Designing a nanobody against a PPOX class F420-dependent oxidoreductase

Our target is a PPOX class F420-dependent oxidoreductase. The site spans helices, strands and loops, and offers a basic patch, an acidic loop and several aromatic side chains.

Here is the target: MSAQLSDRAKALIDGKSFAVVSTIQPDGSPQSSVVWVKRDGEDILFSTVEGRRKHLNMVKDPRITLLVNPADSPYEYLEARGTVTLTREGGRELIDELAAKYRGVDTYTWDGPDDVRVVVRLTPSKVVGGI

And here is the starting nanobody: QVQLVETGGGLVQPGGSLRLSCAASGFSIDDYFIGWARQVPGKGLEWVSRINPAGTTYYQDSVKGRFTISRDNAKSTVYLQMNSLKPEDTAVYYCAKDDDTPPPEEYLWGQGTQVTVSS

Modelled complex:
């Protein structure tokens, strides 16, 4: 069953928040990284490139957590837990949208020529924290 | 302390070779894309070559067949072997830890090493 995001959680994700994503490594240990995020209804989207550590981890085990907090109220955080789907379709569009949201630019121009952008869609099964 | 330190730049004649080294400290180099970008005079910064966690290598078209990136995890070092150098390869070469989301100015960059290809 998917979990619903509160209005405050939605506002936090819709803003220019930096999220920490934790993925599961082959040996079961966590690996964390910072990502830009956007919302699609109750789903949380972020971008990666094929071959990144987080991408390799998510292909093998799609369970993640995503944590984001407000800069001015860090203990009112959101932690979303769930599984992800990974799709190539829309990958360029997503990173360009995120670049516009976070940096005010129309396109993200820093990928290498062979980079394949991937949409990571988190459907939260549980939402935790004080938000 | 997290840092990258480049060595191996210098002046070389066209057709010559150089080997750049990027020594990393404070993190595991096999967890990231690590690679080389260059600042060509009169142009912006451009990716030259990267190696990913799985050991897959990436090259811009203008250097394929001439440059080889490699990684030695035991020495925490990434190398760029540059053969058949051309005047167009003249640039400051920077080693970088290529993080997925942040803008490039937020990546960890080395100080750069000058490569000059000239007669």

Numbering runs sequentially along each chain, without an antibody scheme. All structures and outcomes here are computed, so experiments might tell a different story.

At the start, the binder's Asp31, Asp98 and Asp100 form salt bridges with the target's basic patch of Arg52, Arg53 and Lys54, while binder Arg50 pairs with Asp115 in the target's acidic loop. Each variant is built on, and compared with, the best sequence so far, which we call the working design.

Variant 1. D99N+E106A scores above the starting nanobody. Binder Asp99 only grazes target Arg52, and Asn99 has no lasting partner. Glu106 has none either, whereas Ala106 brushes target Trp110. Elsewhere, binder Trp47 settles against target Pro113, and binder Ala54 against target Leu56. Shedding poorly paired charges may help, though we cannot separate the mutations. Both carry forward.

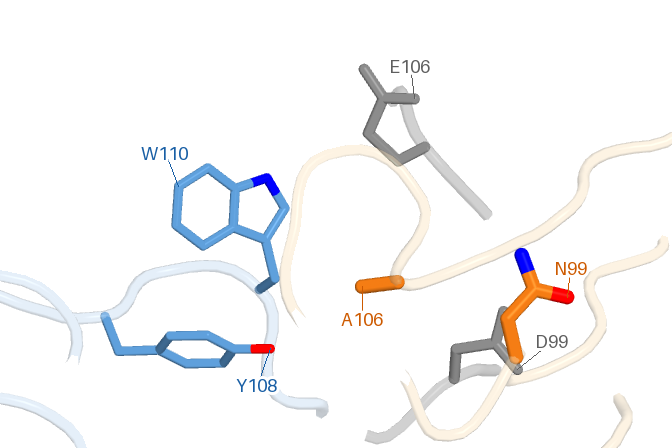
D99N+E106A near target Tyr108 and Trp110, with the old binder laid onto the new pose, old side chains gray, new ones orange and target residues blue. The close-ups each come from a single predicted structure, whose polar contacts are dashed; only those that persist from model to model count as bonds in the text.

Variant 2. R50S+Y59N+P102F+Y107D gives a large predicted loss. In the working design, binder Arg50 pairs with target Asp115, and binder Pro102 rests on target Val34, Val35 and Trp36; the tyrosines make only light contact. Losing that charge pair or compact ring could be costly, but the variant cannot be placed reliably, so its contacts are unknown.

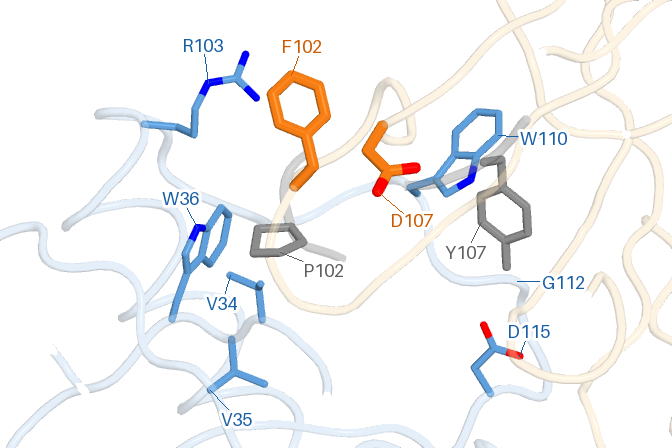
P102F+Y107D with target Val34, Val35, Trp36, Trp110 and Asp115.

Variant 3. F33Y+P53Y is strongly disfavored by the calculation. Binder Tyr53 spreads further over the target than proline does and hydrogen-bonds to the backbone of target Arg53. Binder Tyr33 keeps target Arg52 but loses Gly51, and the packing that binder Trp47 and Ala54 gained earlier disappears. Perhaps the added bulk buys local contact at the expense of the wider fit.

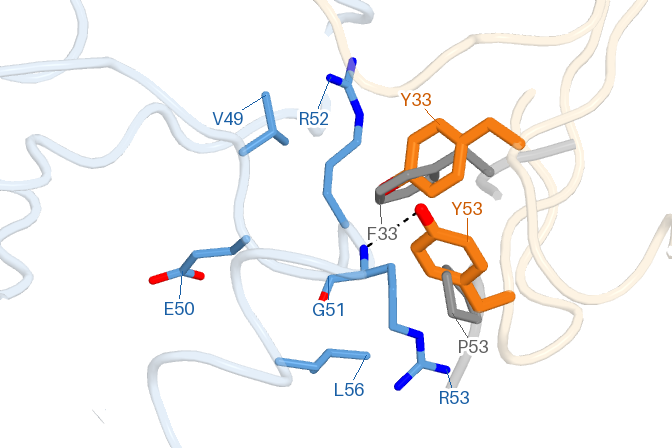
F33Y+P53Y beside target Gly51, Arg52, Arg53 and Leu56.

Variant 4. R50K+P53E+A106L+Y107L scores far below the working design. Binder Lys50 keeps the salt bridge to target Asp115, while Glu53 bonds to the backbone of target Arg53 but gives up proline's contact with target Leu56. Binder Leu107 leans on target Trp110 as Leu106 loses touch with it. These mixed changes do not explain so large a drop.

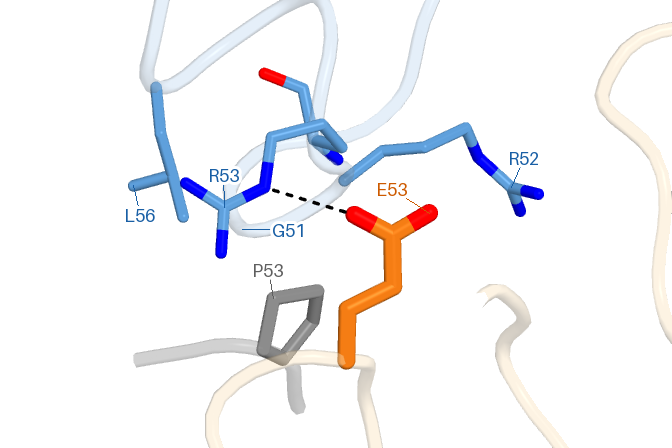
P53E near target Gly51, Arg52, Arg53 and Leu56.

Variant 5. With D30A+Y58V+P102N+A106M, the predicted loss is large. No dependable pose emerges. The replaced binder residues include Asp30, whose backbone bonds to target Arg53, and again Pro102. A polar asparagine plausibly suits the target's valines and Trp36 poorly, but the other mutations may share the blame.

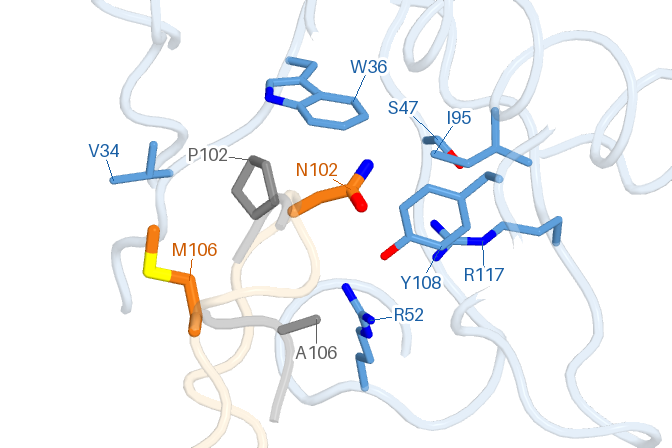
P102N+A106M with target Val34, Trp36, Arg52 and Tyr108.

Variant 6. F33I+T56V is favored by the calculation. Binder Phe33 lies against target Gly51 and Arg52, whereas Ile33 only skims target Arg52 and Asp115. Binder position 56 has no steady contact either way. Binder Tyr58 now meets target Pro113, so the smaller, branched isoleucine may let neighboring residues seat better. Both mutations join the working design.

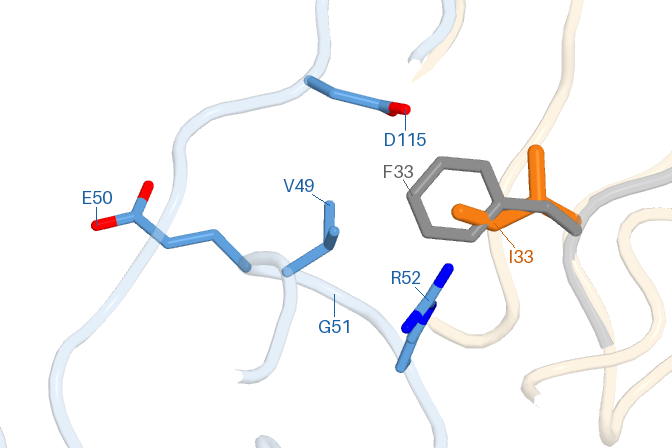
F33I beside target Gly51, Arg52 and Asp115.

Variant 7. I33F+A106E, restoring two starting residues, brings a large predicted loss. Binder Phe33 regains target Gly51 and Arg52, but binder Tyr58 leaves target Pro113. Glu106 loses alanine's packing against target Trp110, and binder Tyr107 stops nestling there too. This suggests that fitting the target's Trp110 loop matters more than the phenylalanine's own contacts.

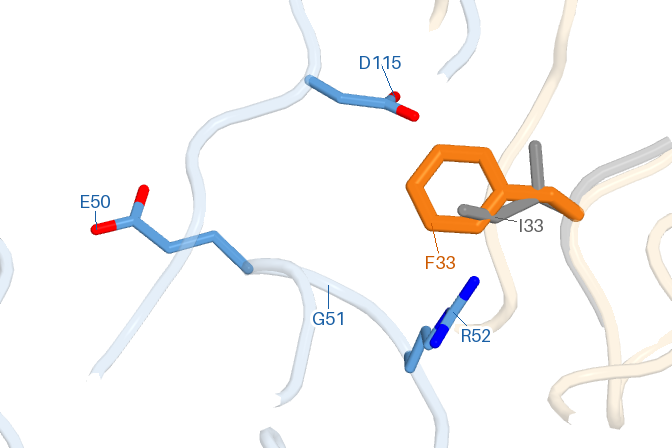
I33F with target Glu50, Gly51, Arg52 and Asp115.

Variant 8. Y58T+Y107L scores far below the working design. Binder Thr58 loses the tyrosine's contact with target Pro113 and Asp114. Binder Leu107, lacking a hydroxyl, gives up hydrogen bonds to the backbone of target Trp110 and Gly112. The salt bridge from binder Arg50 to target Asp114 also goes. These losses all fall on the same target loop, which probably explains the result.

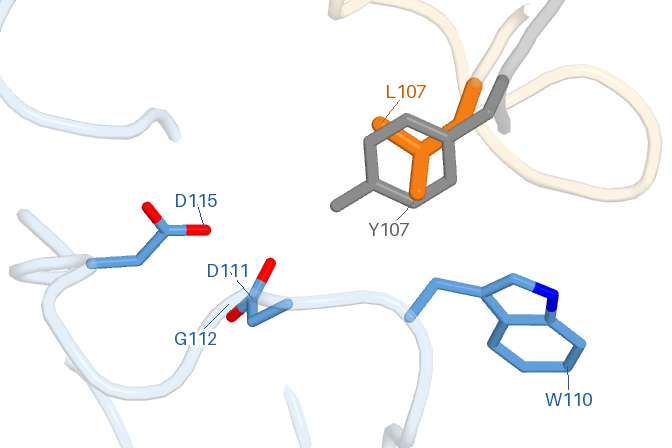
Y107L near target Trp110, Asp111, Gly112 and Asp115.

Variant 9. The calculation strongly disfavors D30P+R50S+N52G+P104E. Binder Arg50 pairs with target Asp114 and Asp115 in the working design, and serine has neither the reach nor the charge for that. Proline might also disturb the backbone bond from binder position 30 to target Arg53. With no trustworthy pose, these remain inferences.

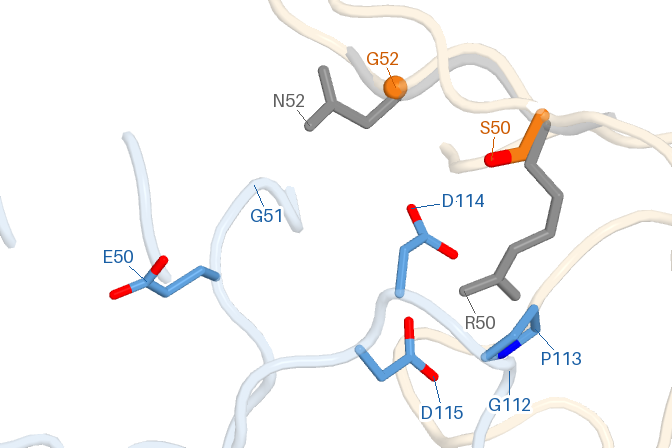
R50S+N52G, laid onto the earlier design's pose, near target Glu50, Gly51, Asp114 and Asp115.

Variant 10. D30A+R50A+N52H+A54T produces a large predicted loss. The binder's placement is uncertain, but we know it gives up Arg50 again, along with Ala54, which sits against target Leu56. Leaving the acidic loop without its positive partner is a likely contributor, though that change is not isolated.

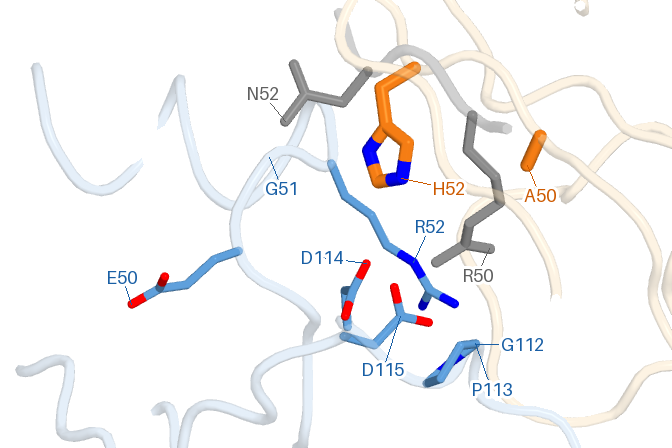
R50A+N52H with target Glu50, Gly51, Asp114 and Asp115.

Variant 11. D31Y+Y58F+D98E+D100R is heavily disfavored. In the working design, binder Asp31 pairs with target Arg53, binder Asp98 with target Arg52, and binder Asp100 with target Arg52 and Lys54. The variant removes one negative charge, extends another and reverses the third. Repulsion from the basic patch is a reasonable guess, with no reliable pose to confirm it.

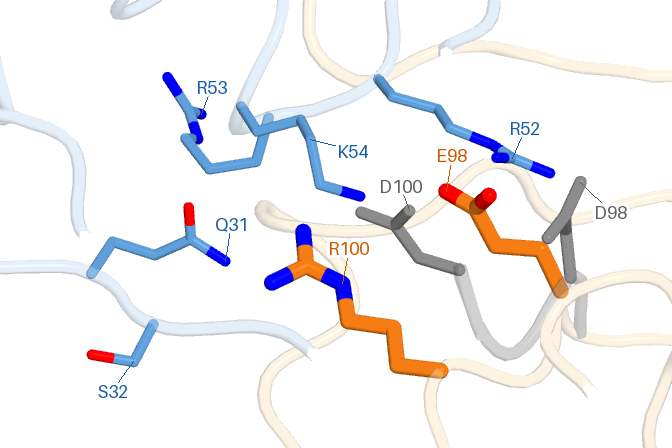
D98E+D100R, laid onto the earlier design's pose, beside target Arg52, Arg53 and Lys54.

Variant 12. I34M+T57L scores about level with the working design. Neither binder position holds a contact with the target before or after, which may be why the changes are tolerated. The working design stays as it is.

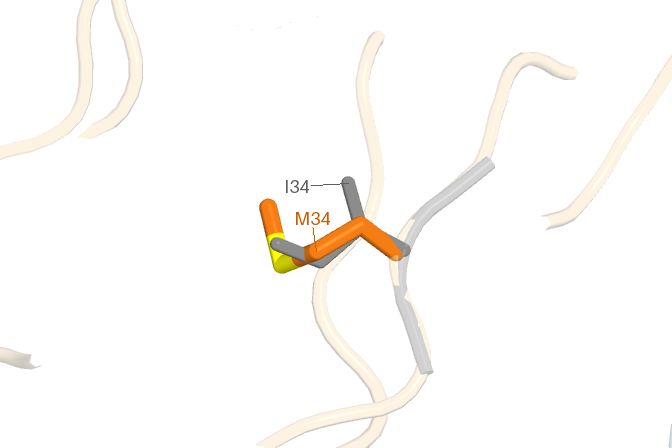
I34M, with no target residue close enough to draw.

Variant 13. For R50E+D100L, we see a large predicted loss. Binder Glu50 would bring negative charge toward target Asp114 and Asp115, and binder Leu100 cannot replace the salt bridges to target Arg52 and Lys54. Charge matching presumably suffers at both patches, although the variant's pose is unresolved.

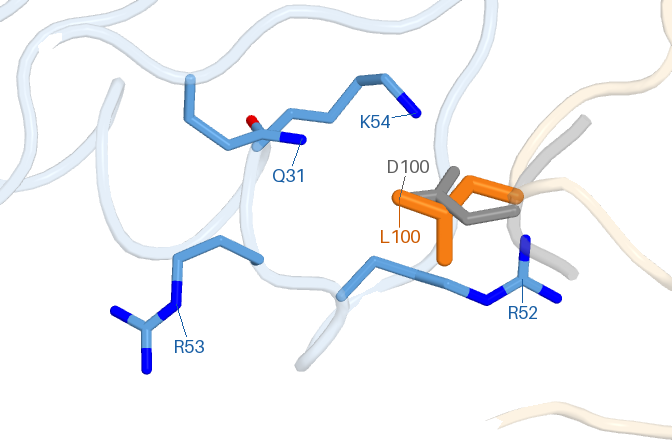
D100L near target Gln31, Arg52, Arg53 and Lys54.

Variant 14. I29V+I34M+P103G+E105N yields a predicted gain. Binder Pro103 rests against target Trp36, Tyr108 and Trp110; Gly103 instead makes a backbone hydrogen bond to that tyrosine. Binder Pro104 now lies against target Arg103 and Trp110, while binder Ala106 and Tyr107 ease off the tryptophan. The other mutated positions have no steady target contact. Glycine's flexibility may let CDR3 resettle, but it is not tested alone. All four mutations carry forward.

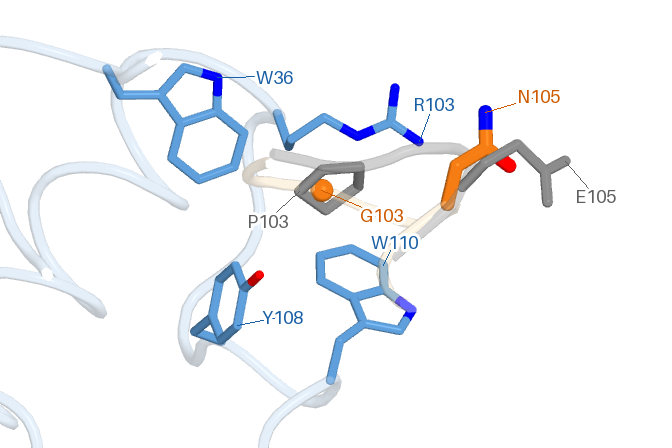
P103G+E105N with target Trp36, Arg103, Tyr108 and Trp110.

Variant 15. I33L+A106G scores below the working design. Binder Leu33 presses on target Gly51, and Gly106 loses alanine's light touch on target Trp110. Binder Trp47 gains contacts along the acidic loop, but binder Asp30 and Asp31 lose their bonds to target Arg53, and binder Arg50 its bridge to target Asp114. Those polar losses seem to outweigh the additions.

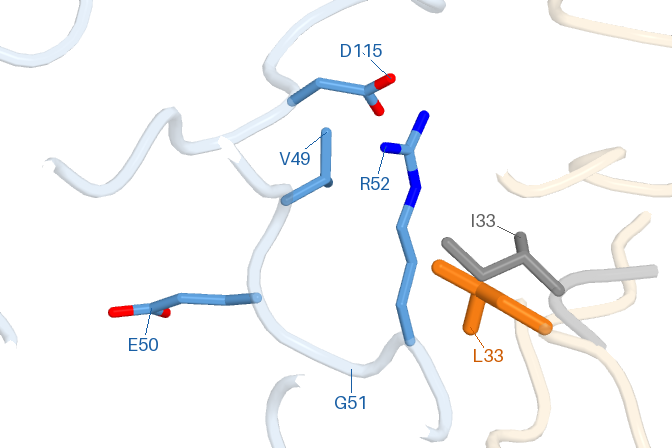
I33L beside target Val49, Gly51, Arg52 and Asp115.

The best design overall is variant 14, which scores far above the start and has a confidently predicted interface. It carries I29V+F33I+I34M+T56V+D99N+P103G+E105N+E106A.

Its sequence is: QVQLVETGGGLVQPGGSLRLSCAASGFSVDDYIMGWARQVPGKGLEWVSRINPAGVTYYQDSVKGRFTISRDNAKSTVYLQMNSLKPEDTAVYYCAKDNDTPGPNAYLWGQGTQVTVSS

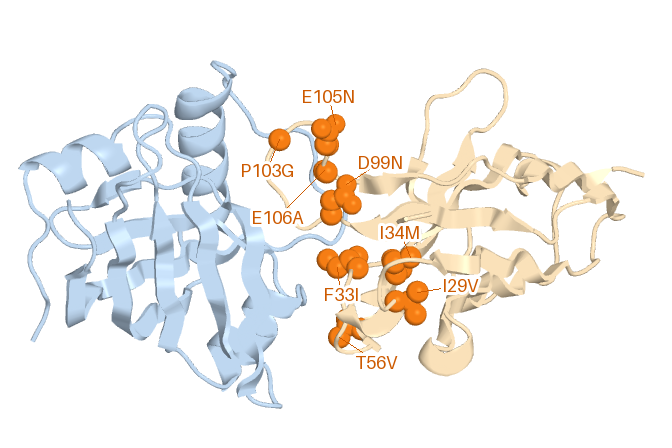
The whole final complex, with the target pale blue, the binder pale orange and side chains that differ from the start as orange spheres.

So what does this target want? The predictions favor matched charges: binder aspartates at 31, 98 and 100 facing target Arg52, Arg53 and Lys54, and binder Arg50 facing target Asp114 and Asp115. Along the target's Trp110 loop, they favor the binder's aromatic Trp47 and Tyr58 for packing and Tyr107 for hydrogen bonding. In CDR3, they favor compact Pro102 and Pro104 against the target's tryptophans, with a flexible Gly103 between them. Modest side chains complete the binder's modelled fit: Ile33, Pro53, Ala54 and Ala106.

The calculation disfavors designs that remove or reverse the paired charges, replace Pro102, swap the tyrosines at binder positions 58 and 107 for smaller residues, or add aromatic bulk at 33 and 53. Because the mutations come in groups, each single-position preference remains an inference.